A nanobody against a MarR family regulator

A phenylalanine is the only aromatic residue at this site on a MarR family transcriptional regulator from Hyphomicrobiales. Around it lie glutamates, arginines and aliphatic side chains, mostly on helices.

Target sequence: MQEATHESRPVTETAAGPDSHEEKWPLLERPGFLARRLHQIHVSLFSERCAEFRITPLQYSLLSALSELEEADQTRLARAVALDRTTTTGALKRLEIRGLLRRVTSDRDRRSQACRMTPEGEILLRAMEASVRAAHEATVESLSSTEQATLIALLKRAVAAHEDRLASGMPSA

Starting nanobody: QVQLVESGGGLVQPGRSLRLSCAASGYTISGFFMAWYRQAPGKQRELVASITSSGNAFYADSVKGRFTISRDNGKNTVYLQMNSLKPEDTAVYYCNVGAGEYWGQGTQVTVSS

Predicted complex (target, then binder):
Amino acid sequence: MQEATHESRPVTETAAGPDSHEEKWPLLERPGFLARRLHQIHVSLFSERCAEFRITPLQYSLLSALSELEEADQTRLARAVALDRTTTTGALKRLEIRGLLRRVTSDRDRRSQACRMTPEGEILLRAMEASVRAAHEATVESLSSTEQATLIALLKRAVAAHEDRLASGMPSA
Amino acid sequence: QVQLVESGGGLVQPGRSLRLSCAASGYTISGFFMAWYRQAPGKQRELVASITSSGNAFYADSVKGRFTISRDNGKNTVYLQMNSLKPEDTAVYYCNVGAGEYWGQGTQVTVSS
């Protein structure tokens, strides 16, 4: 089956029978647009459910990544949360000012600085867990549990297929 | 103006108990993350206990099983029950609301034989 390359207005010059119209590709049927909409909805629900902690979704992702990695420099953290270096650096500085992480000299390279979570950061991450889970559940609550599992599996597969493009140094934004 | 006033500190012998209170005014604490911190002389301030708006409590390892954080939203107050006190619990204890937004002036706890 050939690729489904579709332009918004390729129509035949001549109108024919009742069903000869070119199929449209509405914005609401495009995976990239739907992913952006779902992300925007999730950010809104996260802000609502997690307001008491005064932590943005980016800041939460950085703390979660650091908890998993235990010690990581800014480059590794930026890659882990799929964001550019400048945005990541700013968020890490704000987390450091709040005392949720600290800078340490890396044991592997004394010229580089890494980040480690503080005990306060670990406790905050645990305190947020139920609220963050609720925000994710609310994001997909219209789907059955089977549909949610399928959605996650399909998103993982789609993303994994393109990790090598990011690893080749191609700009993502 | 938001004010947090800690009270209940003092000098006690090891093994005794104290109950700290943090009364808020100018601010309703319901719906907010609340915490107790402490700072001993020559040491960095550390988190002692925290409690979510829904009442889930979290503790530093050094105080688990001995300290209990609680909230009474009707009195706009957060408590820290400190049992089995040790000399290493000696510090100024601070109340915090809004994940660092507002701080009290602190209350001294001294545990001395």

Every structure and binding outcome here is a computed prediction, not an experimental observation. Residues are numbered sequentially along each chain, not by an antibody scheme. Each step alters the best design so far and is compared with it.

Q: Does changing phenylalanine 32 to tryptophan, phenylalanine 58 to serine and glutamate 101 to valine favour binding or disfavour it? Binder Phe32 grazes target Glu52, binder Phe58 rests on target Arg126 and Ala127, and binder Glu101 forms a salt bridge with target Arg54.

A: It strongly disfavours predicted binding, and the changes are dropped. No reliable pose emerges. Removing both a packing ring and a charge pair may be too costly, but their effects cannot be separated.

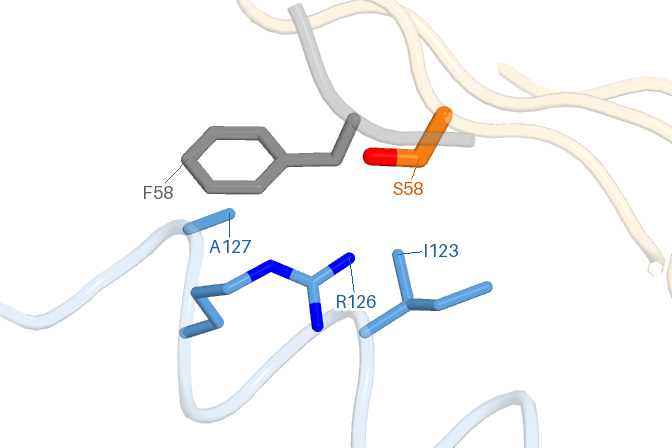
Phenylalanine 58 to serine near target Ile123, Arg126 and Ala127, with the old side chain gray, the new one orange and target residues blue. Dashes in these pictures mark polar contacts in a single prediction; the text counts only contacts that most of the models share.

Q: Is changing glycine 98 to phenylalanine likely to make the binder stickier? This CDR3 glycine makes a backbone hydrogen bond to target Arg54.

A: Yes, likely much stickier, and the change is kept. Binder Phe98 retains that bond and packs against target Glu120, Ile123 and Leu124. Covering this largely nonpolar surface probably outweighs the backbone hydrogen bonds lost at binder Phe33 and Ala99.

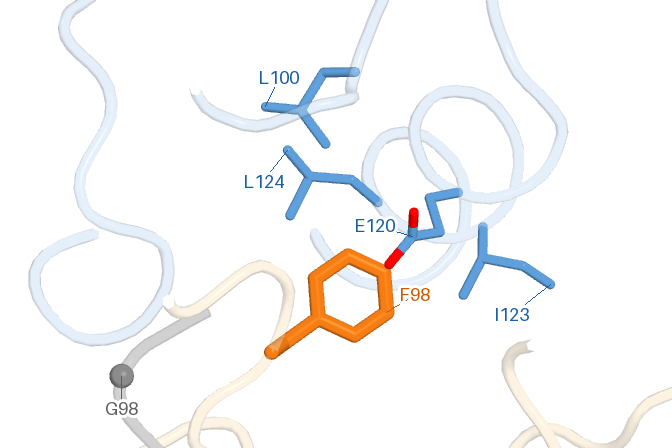
Glycine 98 to phenylalanine near target Leu100, Glu120, Ile123 and Leu124, with the old binder laid onto the new pose.

Q: How do phenylalanine 32 to serine, serine 53 to aspartate and valine 97 to proline affect the bound state? Binder Ser53 hydrogen-bonds to target Glu52 through backbone and side chain, while binder Phe32 and Val97 only brush the target.

A: The modelled bound state is destabilised, so none is kept. Binder Asp53 holds only the backbone bond and puts negative charge beside target Glu52. Repulsion is plausible, though proline may also strain the CDR3 backbone.

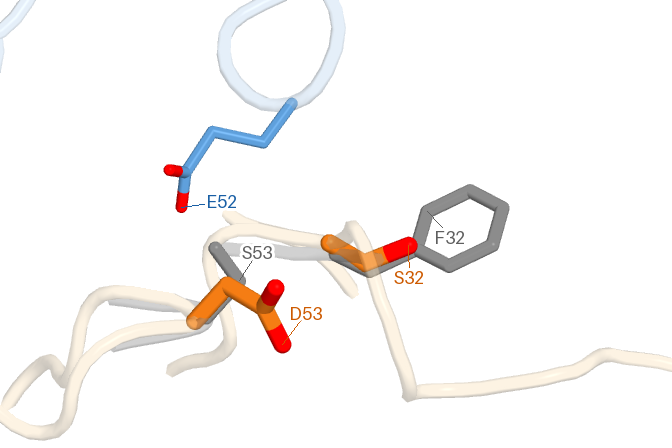
Serine 53 to aspartate and phenylalanine 32 to serine beside target Glu52.

Q: Does changing serine 53 to tyrosine, phenylalanine 58 to tyrosine and alanine 99 to isoleucine favour binding? Binder Ser53 bonds to target Glu52, binder Phe58 lies against target Ile123, Arg126 and Ala127, and binder Ala99 against target Arg98.

A: It heavily disfavours binding in the prediction and is discarded. The model cannot place the binder with confidence. All three side chains grow, so crowding is a possible cause.

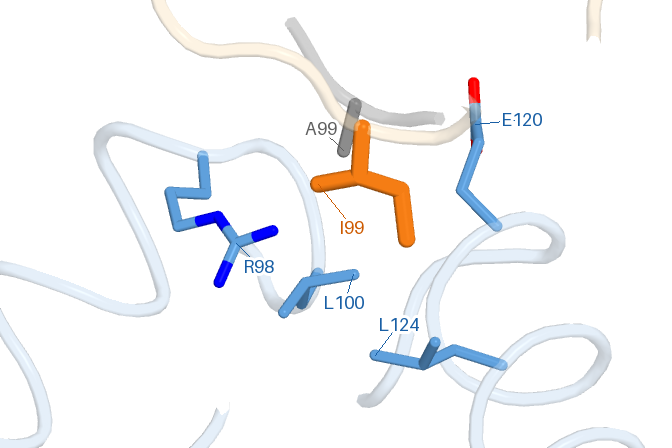
Alanine 99 to isoleucine near target Arg98, Leu100, Glu120 and Leu124.

Q: Is changing serine 53 to arginine likely to make the binder stickier? This CDR2 serine hydrogen-bonds to target Glu52.

A: No, binding is likely about unchanged, and serine stays. Binder Arg53 keeps the backbone bond, packs against target Glu52 and forms a salt bridge with it. The cost of ordering a long side chain and shedding its water may cancel the gain.

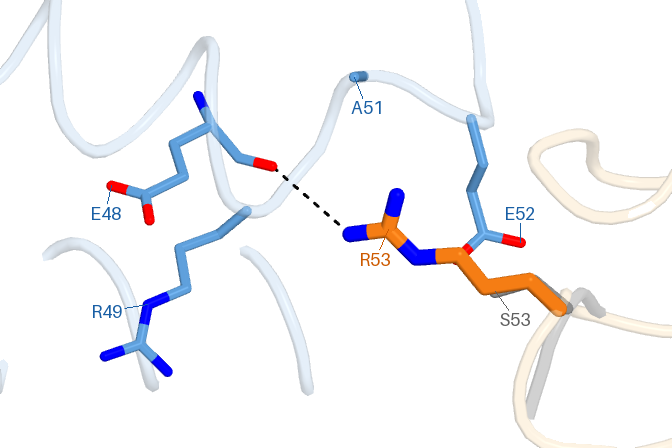
Serine 53 to arginine near target Glu48, Arg49 and Glu52.

Q: What is the impact of phenylalanine 33 to serine on the bound state? This CDR1 ring sits against target Glu52, Phe53, Leu124 and Ala127.

A: The bound state is predicted to be greatly destabilised, and the ring stays. No dependable pose is found. A small polar side chain presumably cannot fill the hydrophobic space between these target residues.

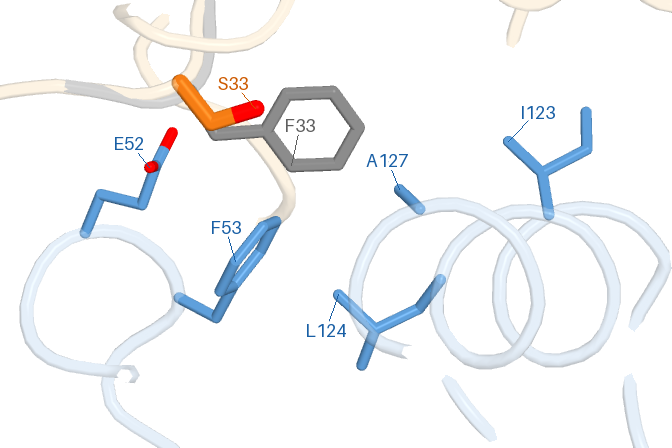
Phenylalanine 33 to serine near target Glu52, Phe53, Leu124 and Ala127.

Q: Does changing glycine 31 to leucine and serine 50 to phenylalanine favour binding? Binder Gly31 skims target Glu52, and binder Ser50 skims target Ile123.

A: It strongly disfavours computed binding, and both are dropped. The pose shifts: binder Phe50 covers target Ile123, Leu124 and Ala127, and new hydrogen bonds form to target Glu52 and Arg54. Binder Phe33, however, loses its packing on target Glu52, Leu124 and Ala127, suggesting that the new ring competes for its place.

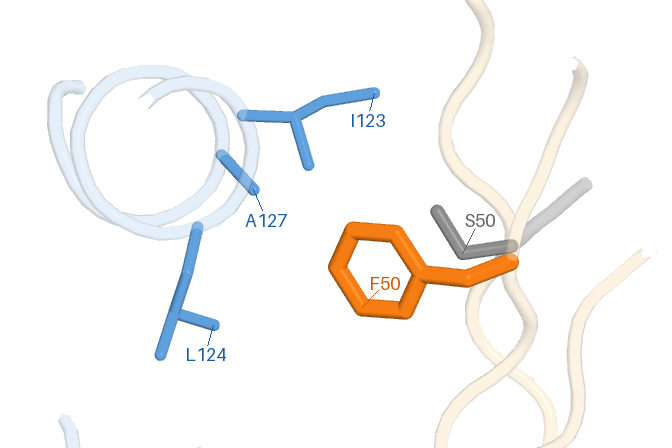
Serine 50 to phenylalanine near target Ile123, Leu124 and Ala127.

Q: Is changing phenylalanine 33 to glycine likely to make the binder stickier? The ring again starts against target Glu52, Phe53, Leu124 and Ala127.

A: No, likely far less sticky, so the change is rejected. As with serine, there is no trustworthy pose, which points to the missing ring as the problem in both cases.

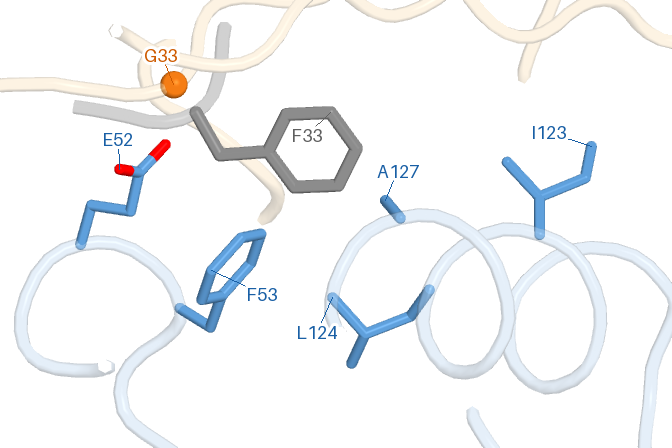
Phenylalanine 33 to glycine near target Glu52, Phe53, Leu124 and Ala127.

Q: How would you characterise the impact of phenylalanine 32 to valine and glycine 100 to serine? Binder Phe32 has only glancing contact with target Glu52, as does binder Gly100 with target Arg54.

A: The modelled bound state is stabilised, and both carry forward. The new residues remain marginal, but binder Ala99 gains a backbone hydrogen bond to target Arg98 and packs against target Leu100. Binder Phe33 and Leu47 lose some packing. The benefit may be indirect, through loop shape.

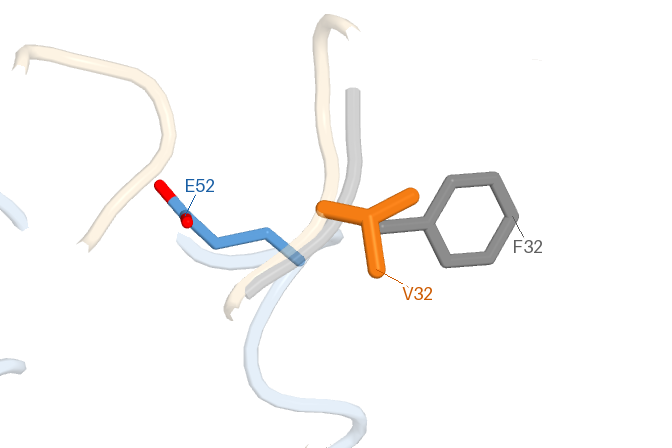
Phenylalanine 32 to valine beside target Glu52.

Q: Does changing tyrosine 27 to tryptophan, serine 50 to lysine and serine 53 to aspartate favour binding? Binder Tyr27 has no lasting target contact, binder Ser50 grazes target Ile123, and binder Ser53 bonds to target Glu52.

A: It sharply disfavours predicted binding and is set aside. No convincing pose forms. Lysine brings bulk and charge toward a hydrophobic patch, and aspartate again faces a like charge. Either could contribute, as could the tryptophan.

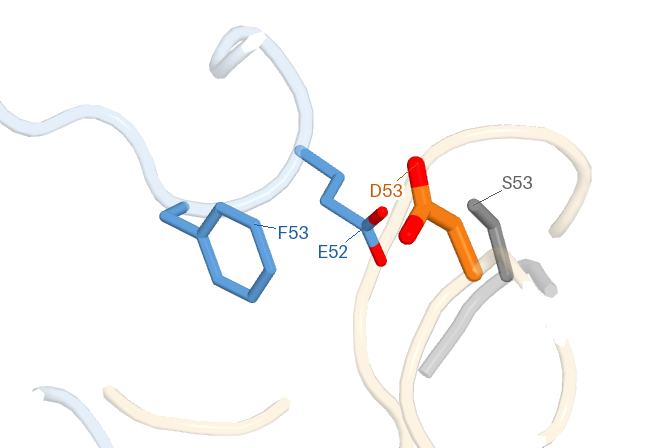
Serine 53 to aspartate near target Glu52 and Phe53, with the variant laid onto the earlier design's pose.

Q: Are valine 32 to tyrosine and serine 100 to aspartate likely to make the binder stickier? Binder Val32 and Ser100 lightly touch target Glu52 and Arg54, respectively.

A: No, likely less sticky, and neither is kept. Binder Asp100 forms a salt bridge with target Arg54, while binder Tyr32 stays peripheral and some packing returns elsewhere. These contacts do not explain the decline.

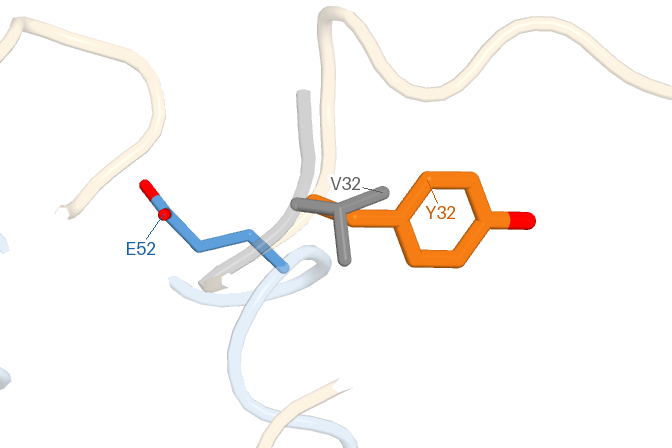
Valine 32 to tyrosine beside target Glu52.

Q: How does serine 53 to arginine affect the bound state now that the binder carries Val32 and Ser100? The serine still hydrogen-bonds to target Glu52.

A: The bound state is destabilised in the model, so serine remains. Arginine makes the same salt bridge and packing with target Glu52 as before. Its effect seems to depend on the rest of the binder.

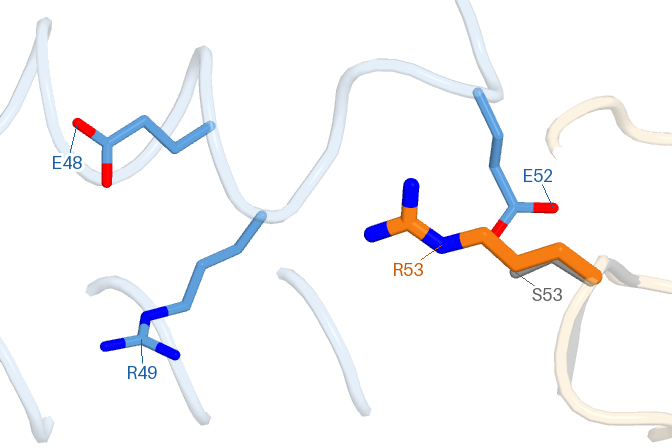
Serine 53 to arginine near target Glu48, Arg49 and Glu52.

Q: Does changing phenylalanine 98 to isoleucine and tyrosine 102 to phenylalanine favour binding? Binder Phe98 covers target Glu120, Ile123 and Leu124, while binder Tyr102 makes no consistent contact.

A: It greatly disfavours modelled binding, and both are dropped. Binder Ile98 reaches target Glu120 and Leu124 but not Ile123, and binder Ala99 shifts its backbone bond from target Arg98 to Glu120. Binder Phe102 stays clear of the target, so the lost ring at 98 is the likelier, though unproven, cause.

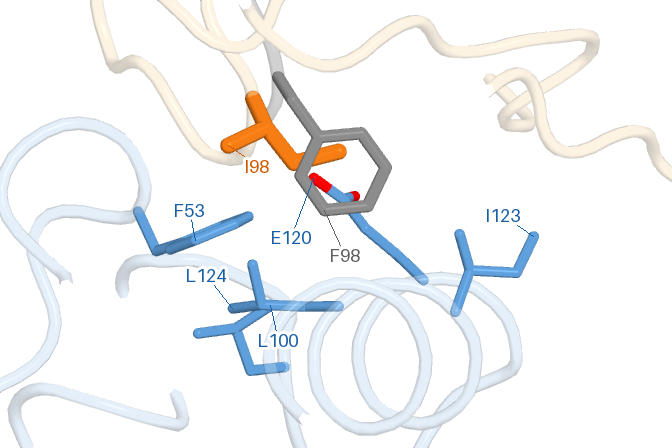
Phenylalanine 98 to isoleucine near target Glu120, Ile123 and Leu124.

Q: Are serine 53 to arginine, tyrosine 59 to phenylalanine and alanine 99 to glycine likely to make the binder stickier? Binder Ser53 bonds to target Glu52, binder Tyr59 has no regular contact, and binder Ala99 engages target Arg98 and Leu100.

A: Yes, likely stickier, and all three carry forward. Binder Arg53 adds hydrogen bonds to the backbone of target Glu48 and Arg49 alongside its salt bridge. Binder Phe59 and Gly99 make only faint contacts, and some packing on target Ile123 and Leu124 is lost. Arginine alone did not help, so its partners may let the binder settle differently.

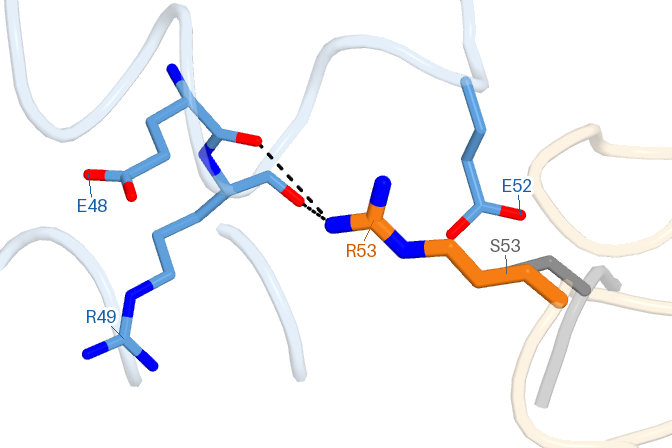
Serine 53 to arginine near target Glu48, Arg49 and Glu52.

Q: What does serine 100 to glycine do to the bound state? This binder serine only brushes target Arg54.

A: The predicted bound state is greatly destabilised, and serine stays. Binder Gly100 makes no steady contact, binder Tyr27 loses a hydrogen bond to target Arg54, and binder Tyr37 stops packing against target Glu120. A second glycine beside binder Gly99 may leave CDR3 too flexible.

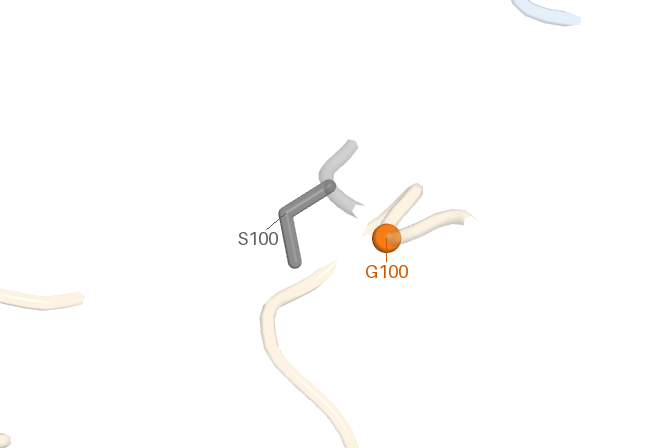
Serine 100 to glycine, with the old binder laid onto the new pose and no target residue close enough to draw.

Q: Does changing valine 32 to asparagine favour binding or disfavour it? This binder valine just reaches target Glu52.

A: Neither, it seems from the prediction, and valine is retained. Binder Asn32 only grazes target Glu52 and Arg54, probably too lightly for its polarity to matter.

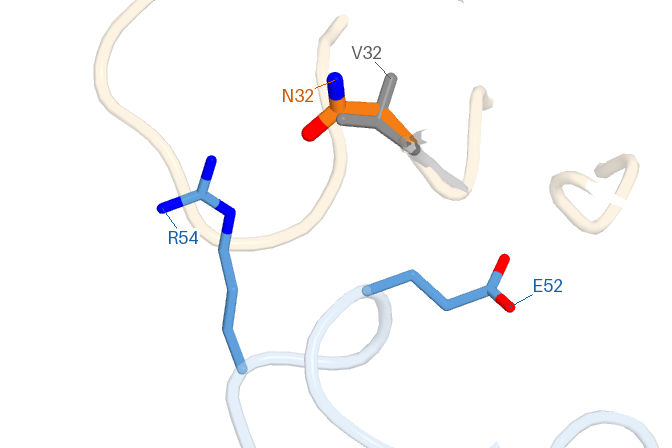
Valine 32 to asparagine near target Glu52 and Arg54.

The best design overall carries Val32, Arg53, Phe59, Phe98, Gly99 and Ser100. It is predicted to bind far better than the start, with a confidently modelled interface.

Final sequence: QVQLVESGGGLVQPGRSLRLSCAASGYTISGVFMAWYRQAPGKQRELVASITRSGNAFFADSVKGRFTISRDNGKNTVYLQMNSLKPEDTAVYYCNVFGSEYWGQGTQVTVSS

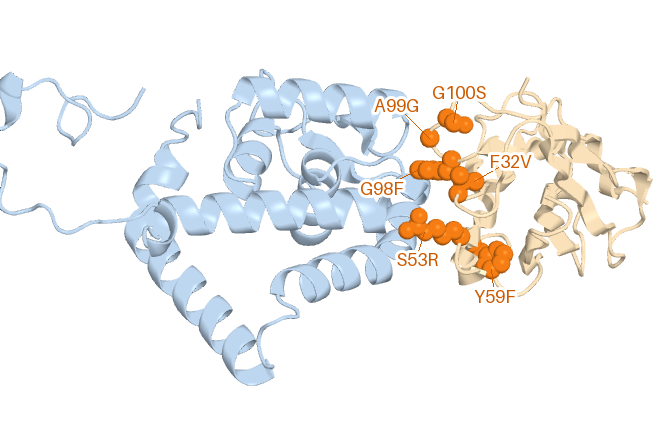
The whole final complex, with the target pale blue, the binder pale orange and side chains that differ from the start as orange spheres.

The predictions favour aromatic rings at binder 33, against target Phe53 and Ala127, and at binder 98, against target Leu124. Binder Phe58 covers target Arg126 and Ala127, while framework Tyr37 and Leu47 meet target Glu120. At the polar edge, target Arg54 bonds to binder Tyr27 and the backbone of binder Phe98. Target Glu52 suits serine at binder 53, or arginine when accompanied by Phe59 and Gly99.

The predictions argue against shrinking binder Phe33 or placing glycine at both binder 99 and 100. Less certainly, since these changes came in groups, they discourage bulk at binder 50, aspartate at 53 and losing the rings at 58 or 98. An added salt bridge is no guarantee of better predicted binding here.